# Two helices against an ArsF-family protein: a binder design run, substitution by substitution

The target was a nitrophenyl compound nitroreductase subunit ArsF family protein from Phaeodactylibacter; the sequence used may be only one domain of it.

Target sequence: MKYLSNLFAITLLFGFSACNSNAQTNSEANTQKAAVVEVIDFHNTHRCMTCQTIEDKTKAALQEKFPEAIAEGKLVFKTVNVDLEENYDIAADFEAAGTALFVHTRKNATSQKTDLTNFAFMNATSDNGKFETGLIEEVEKALQKL

The starting design was a 67-residue minibinder.

Starting design: DIEIILKTLKFIYRFLLSLYKYVSIKLKKNGGNEELKKLRKYLFKARQKVTLYYREYYFIYYQQKQQ

Folding the sequences together gives this model.
Amino acid sequence: MKYLSNLFAITLLFGFSACNSNAQTNSEANTQKAAVVEVIDFHNTHRCMTCQTIEDKTKAALQEKFPEAIAEGKLVFKTVNVDLEENYDIAADFEAAGTALFVHTRKNATSQKTDLTNFAFMNATSDNGKFETGLIEEVEKALQKL
Amino acid sequence: DIEIILKTLKFIYRFLLSLYKYVSIKLKKNGGNEELKKLRKYLFKARQKVTLYYREYYFIYYQQKQQ
């Protein structure tokens, strides 16, 4: 239940307003540690074969190469449908109006975005491993900066 | 020249993105304005079309660079 985090507002009724939402953001606490690498696959509702291949190979490569970073919450894989109005703002922030792939490093007040979109389209459907190798290299660099 | 085309498409994309952001600010002040909501959606869809053209020309540029 995504909206369950509002429950603490009731317990503070007697206190107010002022309100503290405090740290009942358990899910946020798990994902909002001081530093995280996000691999974000932006996509349209209708997905081409290459677009689906990018997602599938990305997810598989991250799970195979970085299982510990994923388990620790240091590395997160996300998909974002850019056709949904709720996602227009994140899509605009990444300048993603269609299929795109990013490695996004967040560390406290800093944010770095690496755009892998053209690389992914050039390499994802090849069987030579170049896409996976390049993706893993960028994720390793990003994790080292945490 | 393919590089000029790519640069021009990037400029158009960022112009449309700037208009999208401006309309989004206006919508925060006038959240029920249906004409502004429609315009924001059209600006986003126009950026999608520009992205499609950019990708087609980028494939051509990439092929030329490999030769």

Every structure and every ranking described here came out of a computer's prediction; nothing was measured at the bench.

In the starting model, two binder helices lay across a patch made of the target's E85–A92 helix, the loops around V82–D83 and E95–G98, and a second helix running from T117 to M122. On the binder's helix 1, Y13 packed on E95 and its side chain hydrogen-bonded to the backbone of E95 and A96. R14 formed a salt bridge with E95, L17 covered A92 and E95, and Y20 packed on Y88 and A92 while hydrogen-bonding to D89. On helix 2, F44 sat among V82, Y88 and A97, and Q48 hydrogen-bonded to D83 and to the backbone of A97. Further along, R55 lay on F121, Y58 on N118 and M122, and F59 and Y62 on M122.

This design was the first baseline. Each new design was compared with the current baseline and replaced it only if it ranked higher.

## 1. Y58S

Y58, toward the far end of helix 2, packed on the target's N118 and M122. The substitution replaced its large aromatic ring with a small hydroxyl-bearing side chain. The design underperformed the baseline in silico, and the baseline stayed as it was. The model no longer placed the binder with confidence, so no new contacts can be read. Serine is probably too small and too polar to cover M122 as tyrosine did.

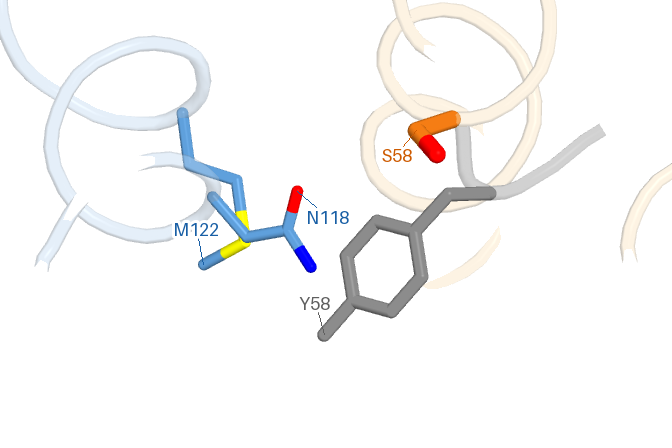
Close-up of Y58S with the target's N118 and M122; the old side chain is gray, the new one orange and the target's residues blue. Only one of the repeated predictions is pictured each time, with dashes for its possible hydrogen bonds; the text follows the consensus of the predictions, so the two can differ.

## 2. T51Y

T51, midway along helix 2, only grazed the target's A97. Tyrosine offered far more surface at the same spot. In silico the design came out level with the baseline, which was kept. Y51 packed on A97 and G98, and its side chain hydrogen-bonded to the backbone of T99. Elsewhere, R40 gained a salt bridge with D89 and R55 a hydrogen bond to N118, but F44 lost its packing on A97 and Q48 its hydrogen bond to that residue's backbone. The gains and losses may simply have offset each other.

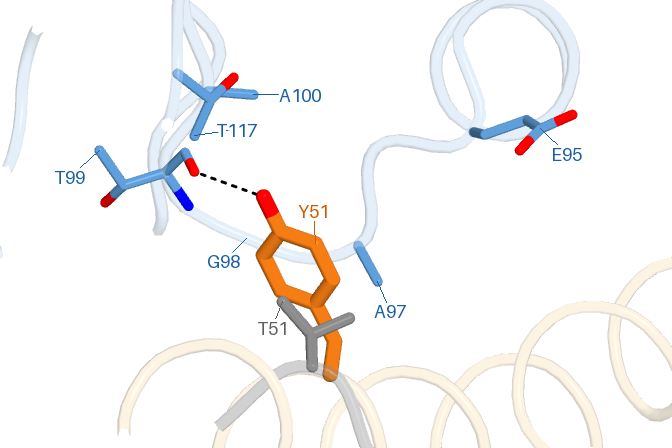
Close-up of T51Y with the target's E95, A97, G98, T99, A100 and T117.

## 3. F59Q

F59, next to Y58 on helix 2, packed on the target's M122. Glutamine exchanged that aromatic ring for a polar amide. The design was expected to be a weaker binder than the baseline, which remained in place. Its predicted pose was too uncertain to show what Q59 touched. A likely reason is that a polar side chain is a poor partner for the nonpolar M122.

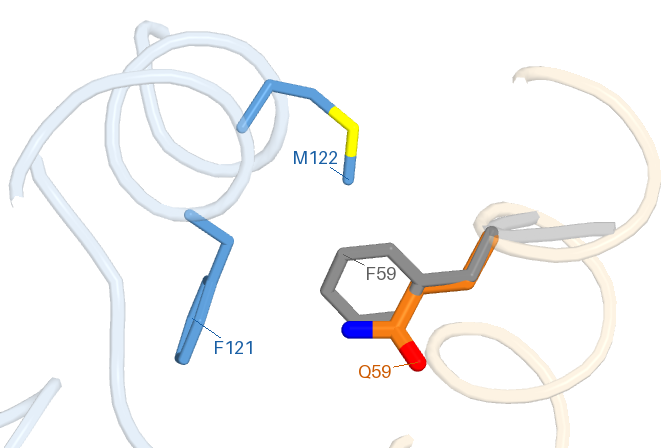
Close-up of F59Q, the variant laid onto the earlier design's pose, with the target's F121 and M122.

## 4. Y54L

Y54 on helix 2 made only slight contact with the target's N118. Leucine kept the position nonpolar but removed the ring and its hydroxyl. This was a poorer predicted binder, and the baseline did not change. The model gave no dependable placement for L54, and so slight an original contact does not explain the drop.

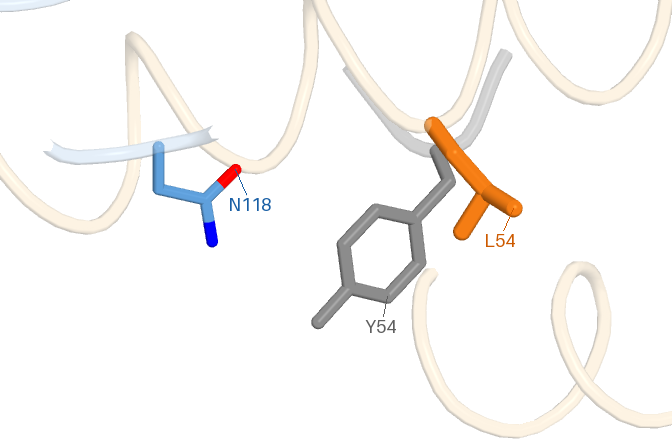
Close-up of Y54L with the target's N118.

## 5. Y13W, Q48F, Y58I

Three substitutions came together. Y13 packed on the target's E95 and hydrogen-bonded to the backbone of E95 and A96; Q48 packed on A97 and hydrogen-bonded to D83 and the backbone of A97; Y58 packed on N118 and M122. The design underperformed in silico, leaving the baseline unchanged. With no trustworthy pose, the fault cannot be assigned to any one substitution. Phenylalanine at 48 could not have made the side-chain hydrogen bonds of glutamine, which may have contributed.

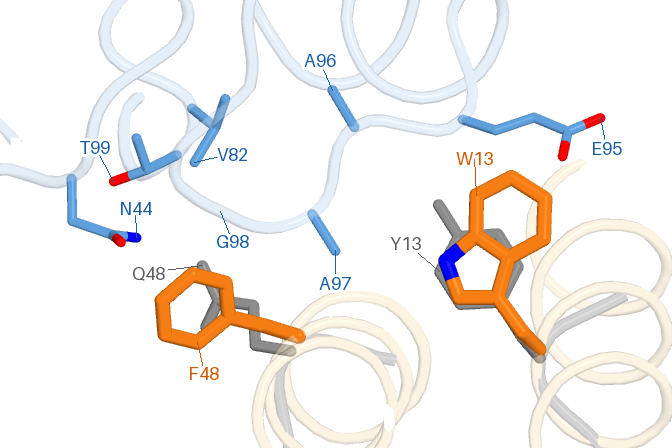
Close-up of Y13W and Q48F, the variant laid onto the earlier design's pose, with the target's N44, V82, E95, A96, A97, G98 and T99.

## 6. Y20L

Y20, on helix 1, packed on the target's Y88 and A92 and hydrogen-bonded to D89. Leucine is nonpolar too, but has neither ring nor hydroxyl. The design was expected to bind more weakly than the baseline, which was retained. The binder's placement became unreliable in the model. Leucine cannot hydrogen-bond to D89 through its side chain, and that loss probably mattered.

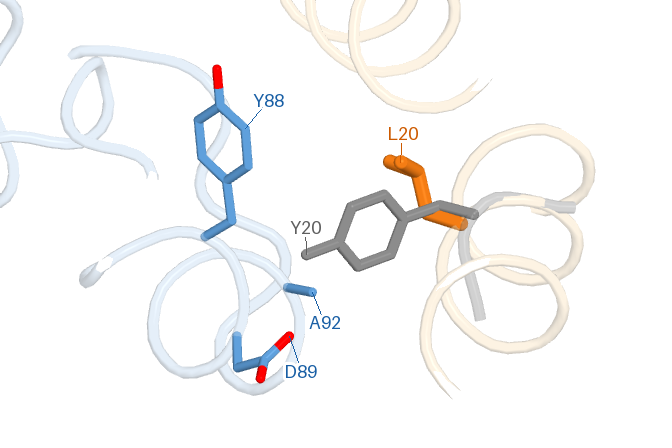
Close-up of Y20L, the variant laid onto the earlier design's pose, with the target's Y88, D89 and A92.

## 7. Y62S

Y62, near the end of helix 2, packed on the target's M122. Serine left a much smaller, polar side chain there. It proved a poorer predicted binder, and the baseline stood. No contact of S62 could be read with confidence. The likely cause is lost cover over M122, since serine has little nonpolar surface.

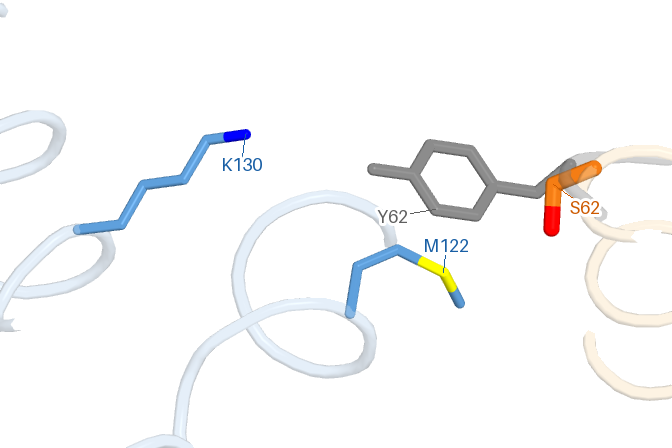
Close-up of Y62S, the variant laid onto the earlier design's pose, with the target's M122 and K130.

## 8. K41N

K41, near the start of helix 2, lightly touched the target's E85 and Y88. Asparagine is shorter and carries no charge. The design underperformed the baseline in silico and was not carried forward. Its pose could not be trusted, and the faint contacts of K41 do not account for the result.

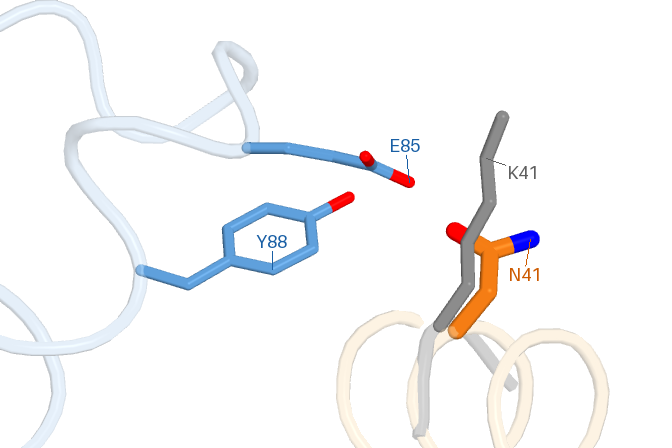
Close-up of K41N, the variant laid onto the earlier design's pose, with the target's E85 and Y88.

## 9. K41P, Q48K, Y58E

All three substitutions fell on helix 2. K41 brushed the target's E85 and Y88, Q48 held D83 and A97 through hydrogen bonds and packing, and Y58 covered N118 and M122. Compared with the baseline, this was expected to be a weaker binder, so the baseline was kept. Again the model settled on no clear placement, and the three effects cannot be separated. Proline is generally disfavored within a helix, so K41P may have disturbed the binder's own fold.

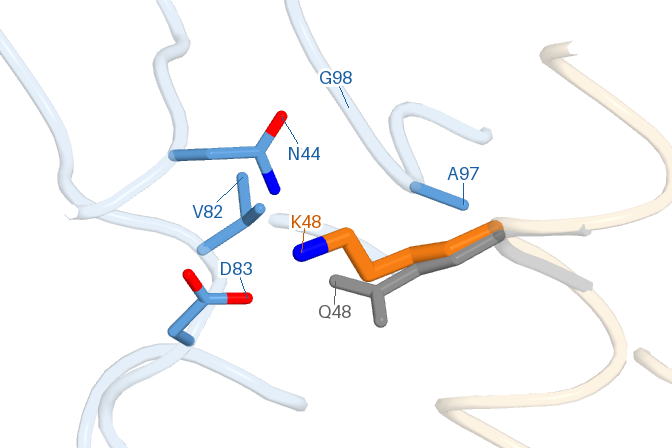
Close-up of Q48K, the variant laid onto the earlier design's pose, with the target's N44, V82, D83, A97 and G98.

## 10. Y13F, L17V, K29E

These substitutions were all on helix 1. Y13 packed on the target's E95 and hydrogen-bonded to the backbone of E95 and A96, L17 packed on A92 and E95, and K29 had no lasting contact with the target. The combination was a poorer predicted binder, and the baseline stayed. Its uncertain pose reveals no new contacts, and nothing in the model shows which of the three was responsible.

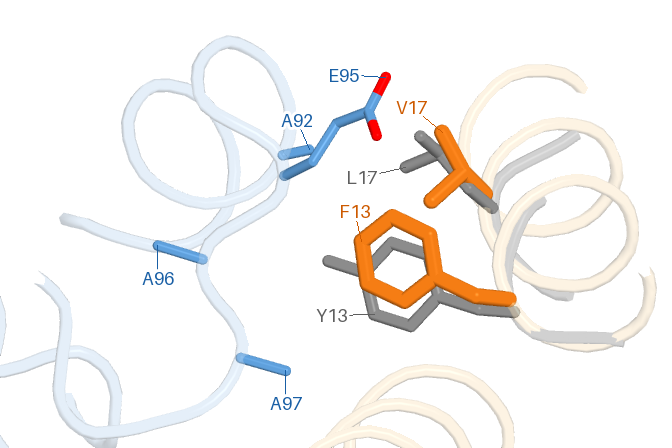
Close-up of Y13F and L17V, the variant laid onto the earlier design's pose, with the target's A92, E95, A96 and A97.

## 11. R47M

R47, in the middle of helix 2, lightly touched the target's A92 and A97. Methionine is also long but carries no charge. The design outperformed the baseline in silico by a wide margin and became the new baseline. M47 itself touched the same two alanines just as lightly, but the whole pose shifted. R40 gained a salt bridge with D89, F44 packed on A92 and T51 on A97, while Y13 lost its hydrogen bond to the backbone of E95 and Q48 its bond to the backbone of A97. An uncharged side chain probably suits these small nonpolar neighbors better than arginine.

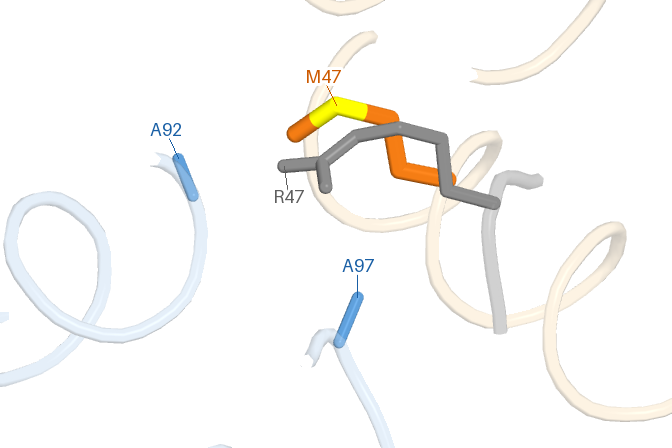
Close-up of R47M with the target's A92 and A97.

## 12. R14K, K41V, Y58F

R14, on helix 1, formed a salt bridge with the target's E95. On helix 2, K41 grazed Y88 and Y58 packed on N118 and M122. Together the three substitutions gave a better predicted binder, and all were carried into the new baseline. K14 kept the salt bridge and also packed on E95, V41 packed on E85 and Y88, and F58 held the contacts of Y58. F44 lost its packing on A92. Valine's nonpolar surface against Y88 may have helped, but the gain belongs to the set, not to any one member.

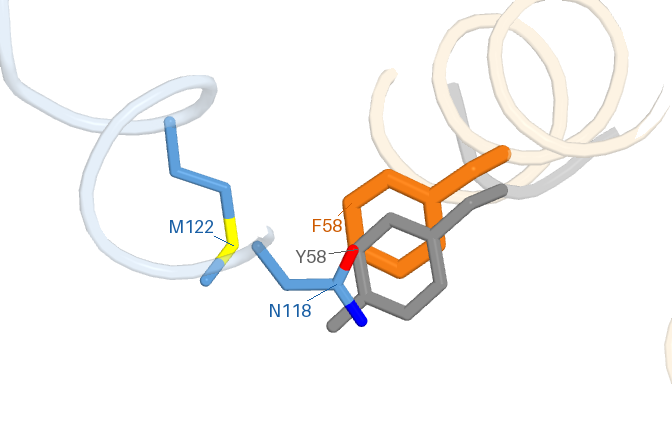
Close-up of Y58F with the target's N118 and M122.

## 13. Y13F

This substitution was now tried alone on the improved baseline. There Y13 packed on the target's E95 and A97, and its side chain hydrogen-bonded to the backbone of E95 and A96. The design was expected to be a stronger binder and became the baseline. F13 kept the packing and gave up the hydrogen bonds. Perhaps the ring mattered more here than the polar hydroxyl. The same change had been part of a weaker combination earlier, but with other substitutions and on a different baseline.

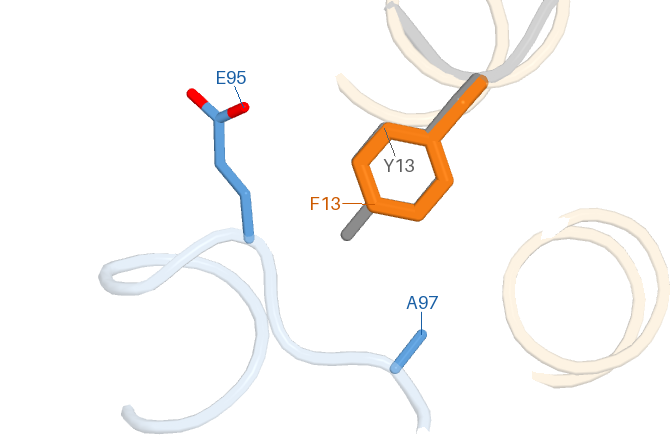
Close-up of Y13F, the old binder laid onto the new pose, with the target's E95 and A97.

## 14. K38Q

K38, near the start of helix 2, had no lasting contact with the target. Glutamine kept the side chain polar but removed its charge. The design matched the baseline in silico, and the baseline was kept. Q38 found no steady partner either, which fits a position that contributes little to the interface.

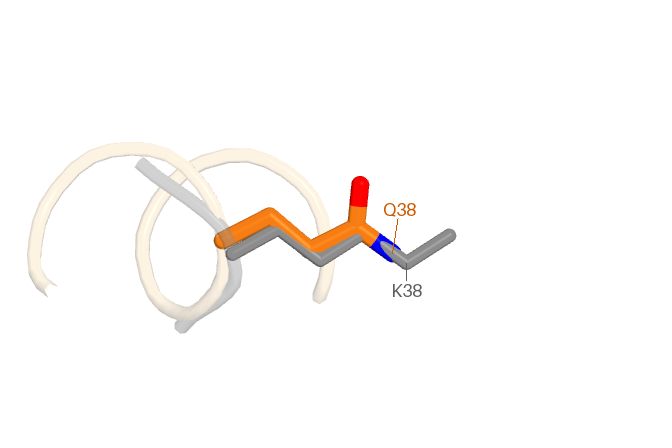
Close-up of K38Q; no target residue is close enough to be drawn.

## 15. L17V, K37R, Y62L

L17 packed on the target's A92 and E95, K37 had no steady contact, and Y62 packed on M122. The combined design was predicted to bind about as well as the baseline, which stayed. V17 kept E95 but lost A92, R37 formed a salt bridge with E85, and L62 still covered M122. The pose shifted, bringing M47 onto A92 and A97. New contacts may have made up for the smaller side chain at 17, though the effects cannot be separated.

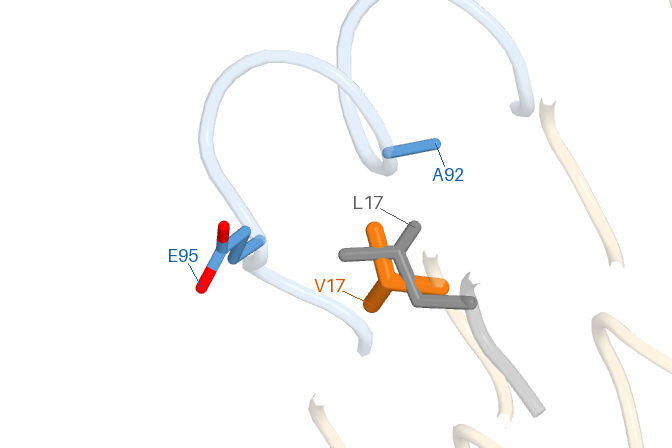
Close-up of L17V with the target's A92 and E95.

## 16. Y62L

Here the change at 62 was tested alone. Y62 packed on the target's M122, and leucine removed the ring while keeping a sizable nonpolar side chain. In silico there was little to choose between this design and the baseline, which was retained. L62 still packed on M122, though the pose shifted and Y20 lost its packing on Y88. Nonpolar cover over M122 seems to be enough at this position.

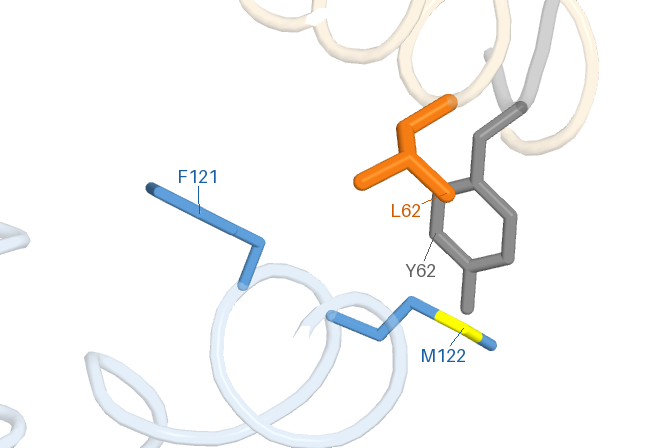
Close-up of Y62L with the target's F121 and M122.

## The best design

The best design overall was the baseline reached with Y13F, which also carried R47M, R14K, K41V and Y58F. It far outperformed the starting design in silico, and its interface was predicted with confidence.

Final design: DIEIILKTLKFIFKFLLSLYKYVSIKLKKNGGNEELKKLRVYLFKAMQKVTLYYREYFFIYYQQKQQ

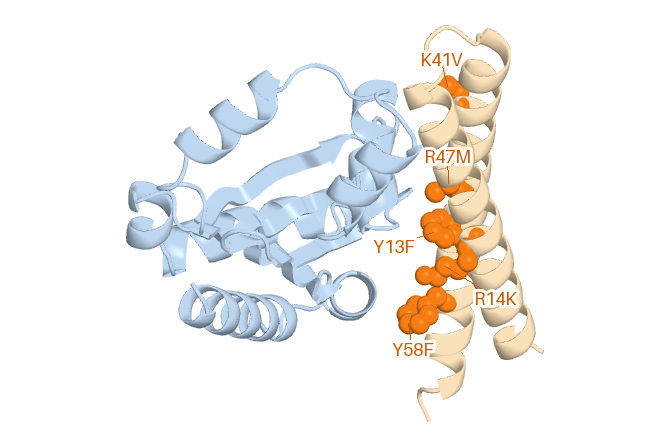
The whole final complex, with the target in pale blue, the binder in pale orange and the side chains that differ from the start as orange spheres.

## What this target wants from a binder

The predictions favor a two-helix binder that pairs nonpolar surface with a few well-placed polar groups. On helix 1, an aromatic side chain at 13 suits E95 and A97, with phenylalanine favored over tyrosine in the improved baseline. A basic residue at 14 answers the negative charge of E95; arginine and lysine both did so. Leucine at 17 covers A92 and E95, and valine was tolerated in one combination. Tyrosine at 20 should stay, because it joins Y88, A92 and D89, and leucine there was predicted to be weaker.

On helix 2, R40 pairs with E85 and D89, and F44 fills the space among V82, Y88, A91 and A97. Neither was varied, so their importance is inferred from contacts alone. Valine at 41 belonged to a stronger combination, whereas asparagine was weaker. Methionine at 47 gave the clearest single lesson: avoid arginine beside A92 and A97. Glutamine at 48 hydrogen-bonds to D83 and the backbone of V82; its replacements appeared only in weaker combinations, so its value is likely but not isolated. Position 51 accepts threonine or tyrosine.

Toward N118, F121 and M122, the binder needs broad, largely nonpolar side chains: an aromatic at 58, phenylalanine at 59, and tyrosine or leucine at 62. Serine at 58 or 62 and glutamine at 59 are best avoided. Tyrosine at 54 is also worth keeping, although its contacts do not explain why. R55, never varied, adds a hydrogen bond to N118 and packing on F121. Position 38, by contrast, appears free to change.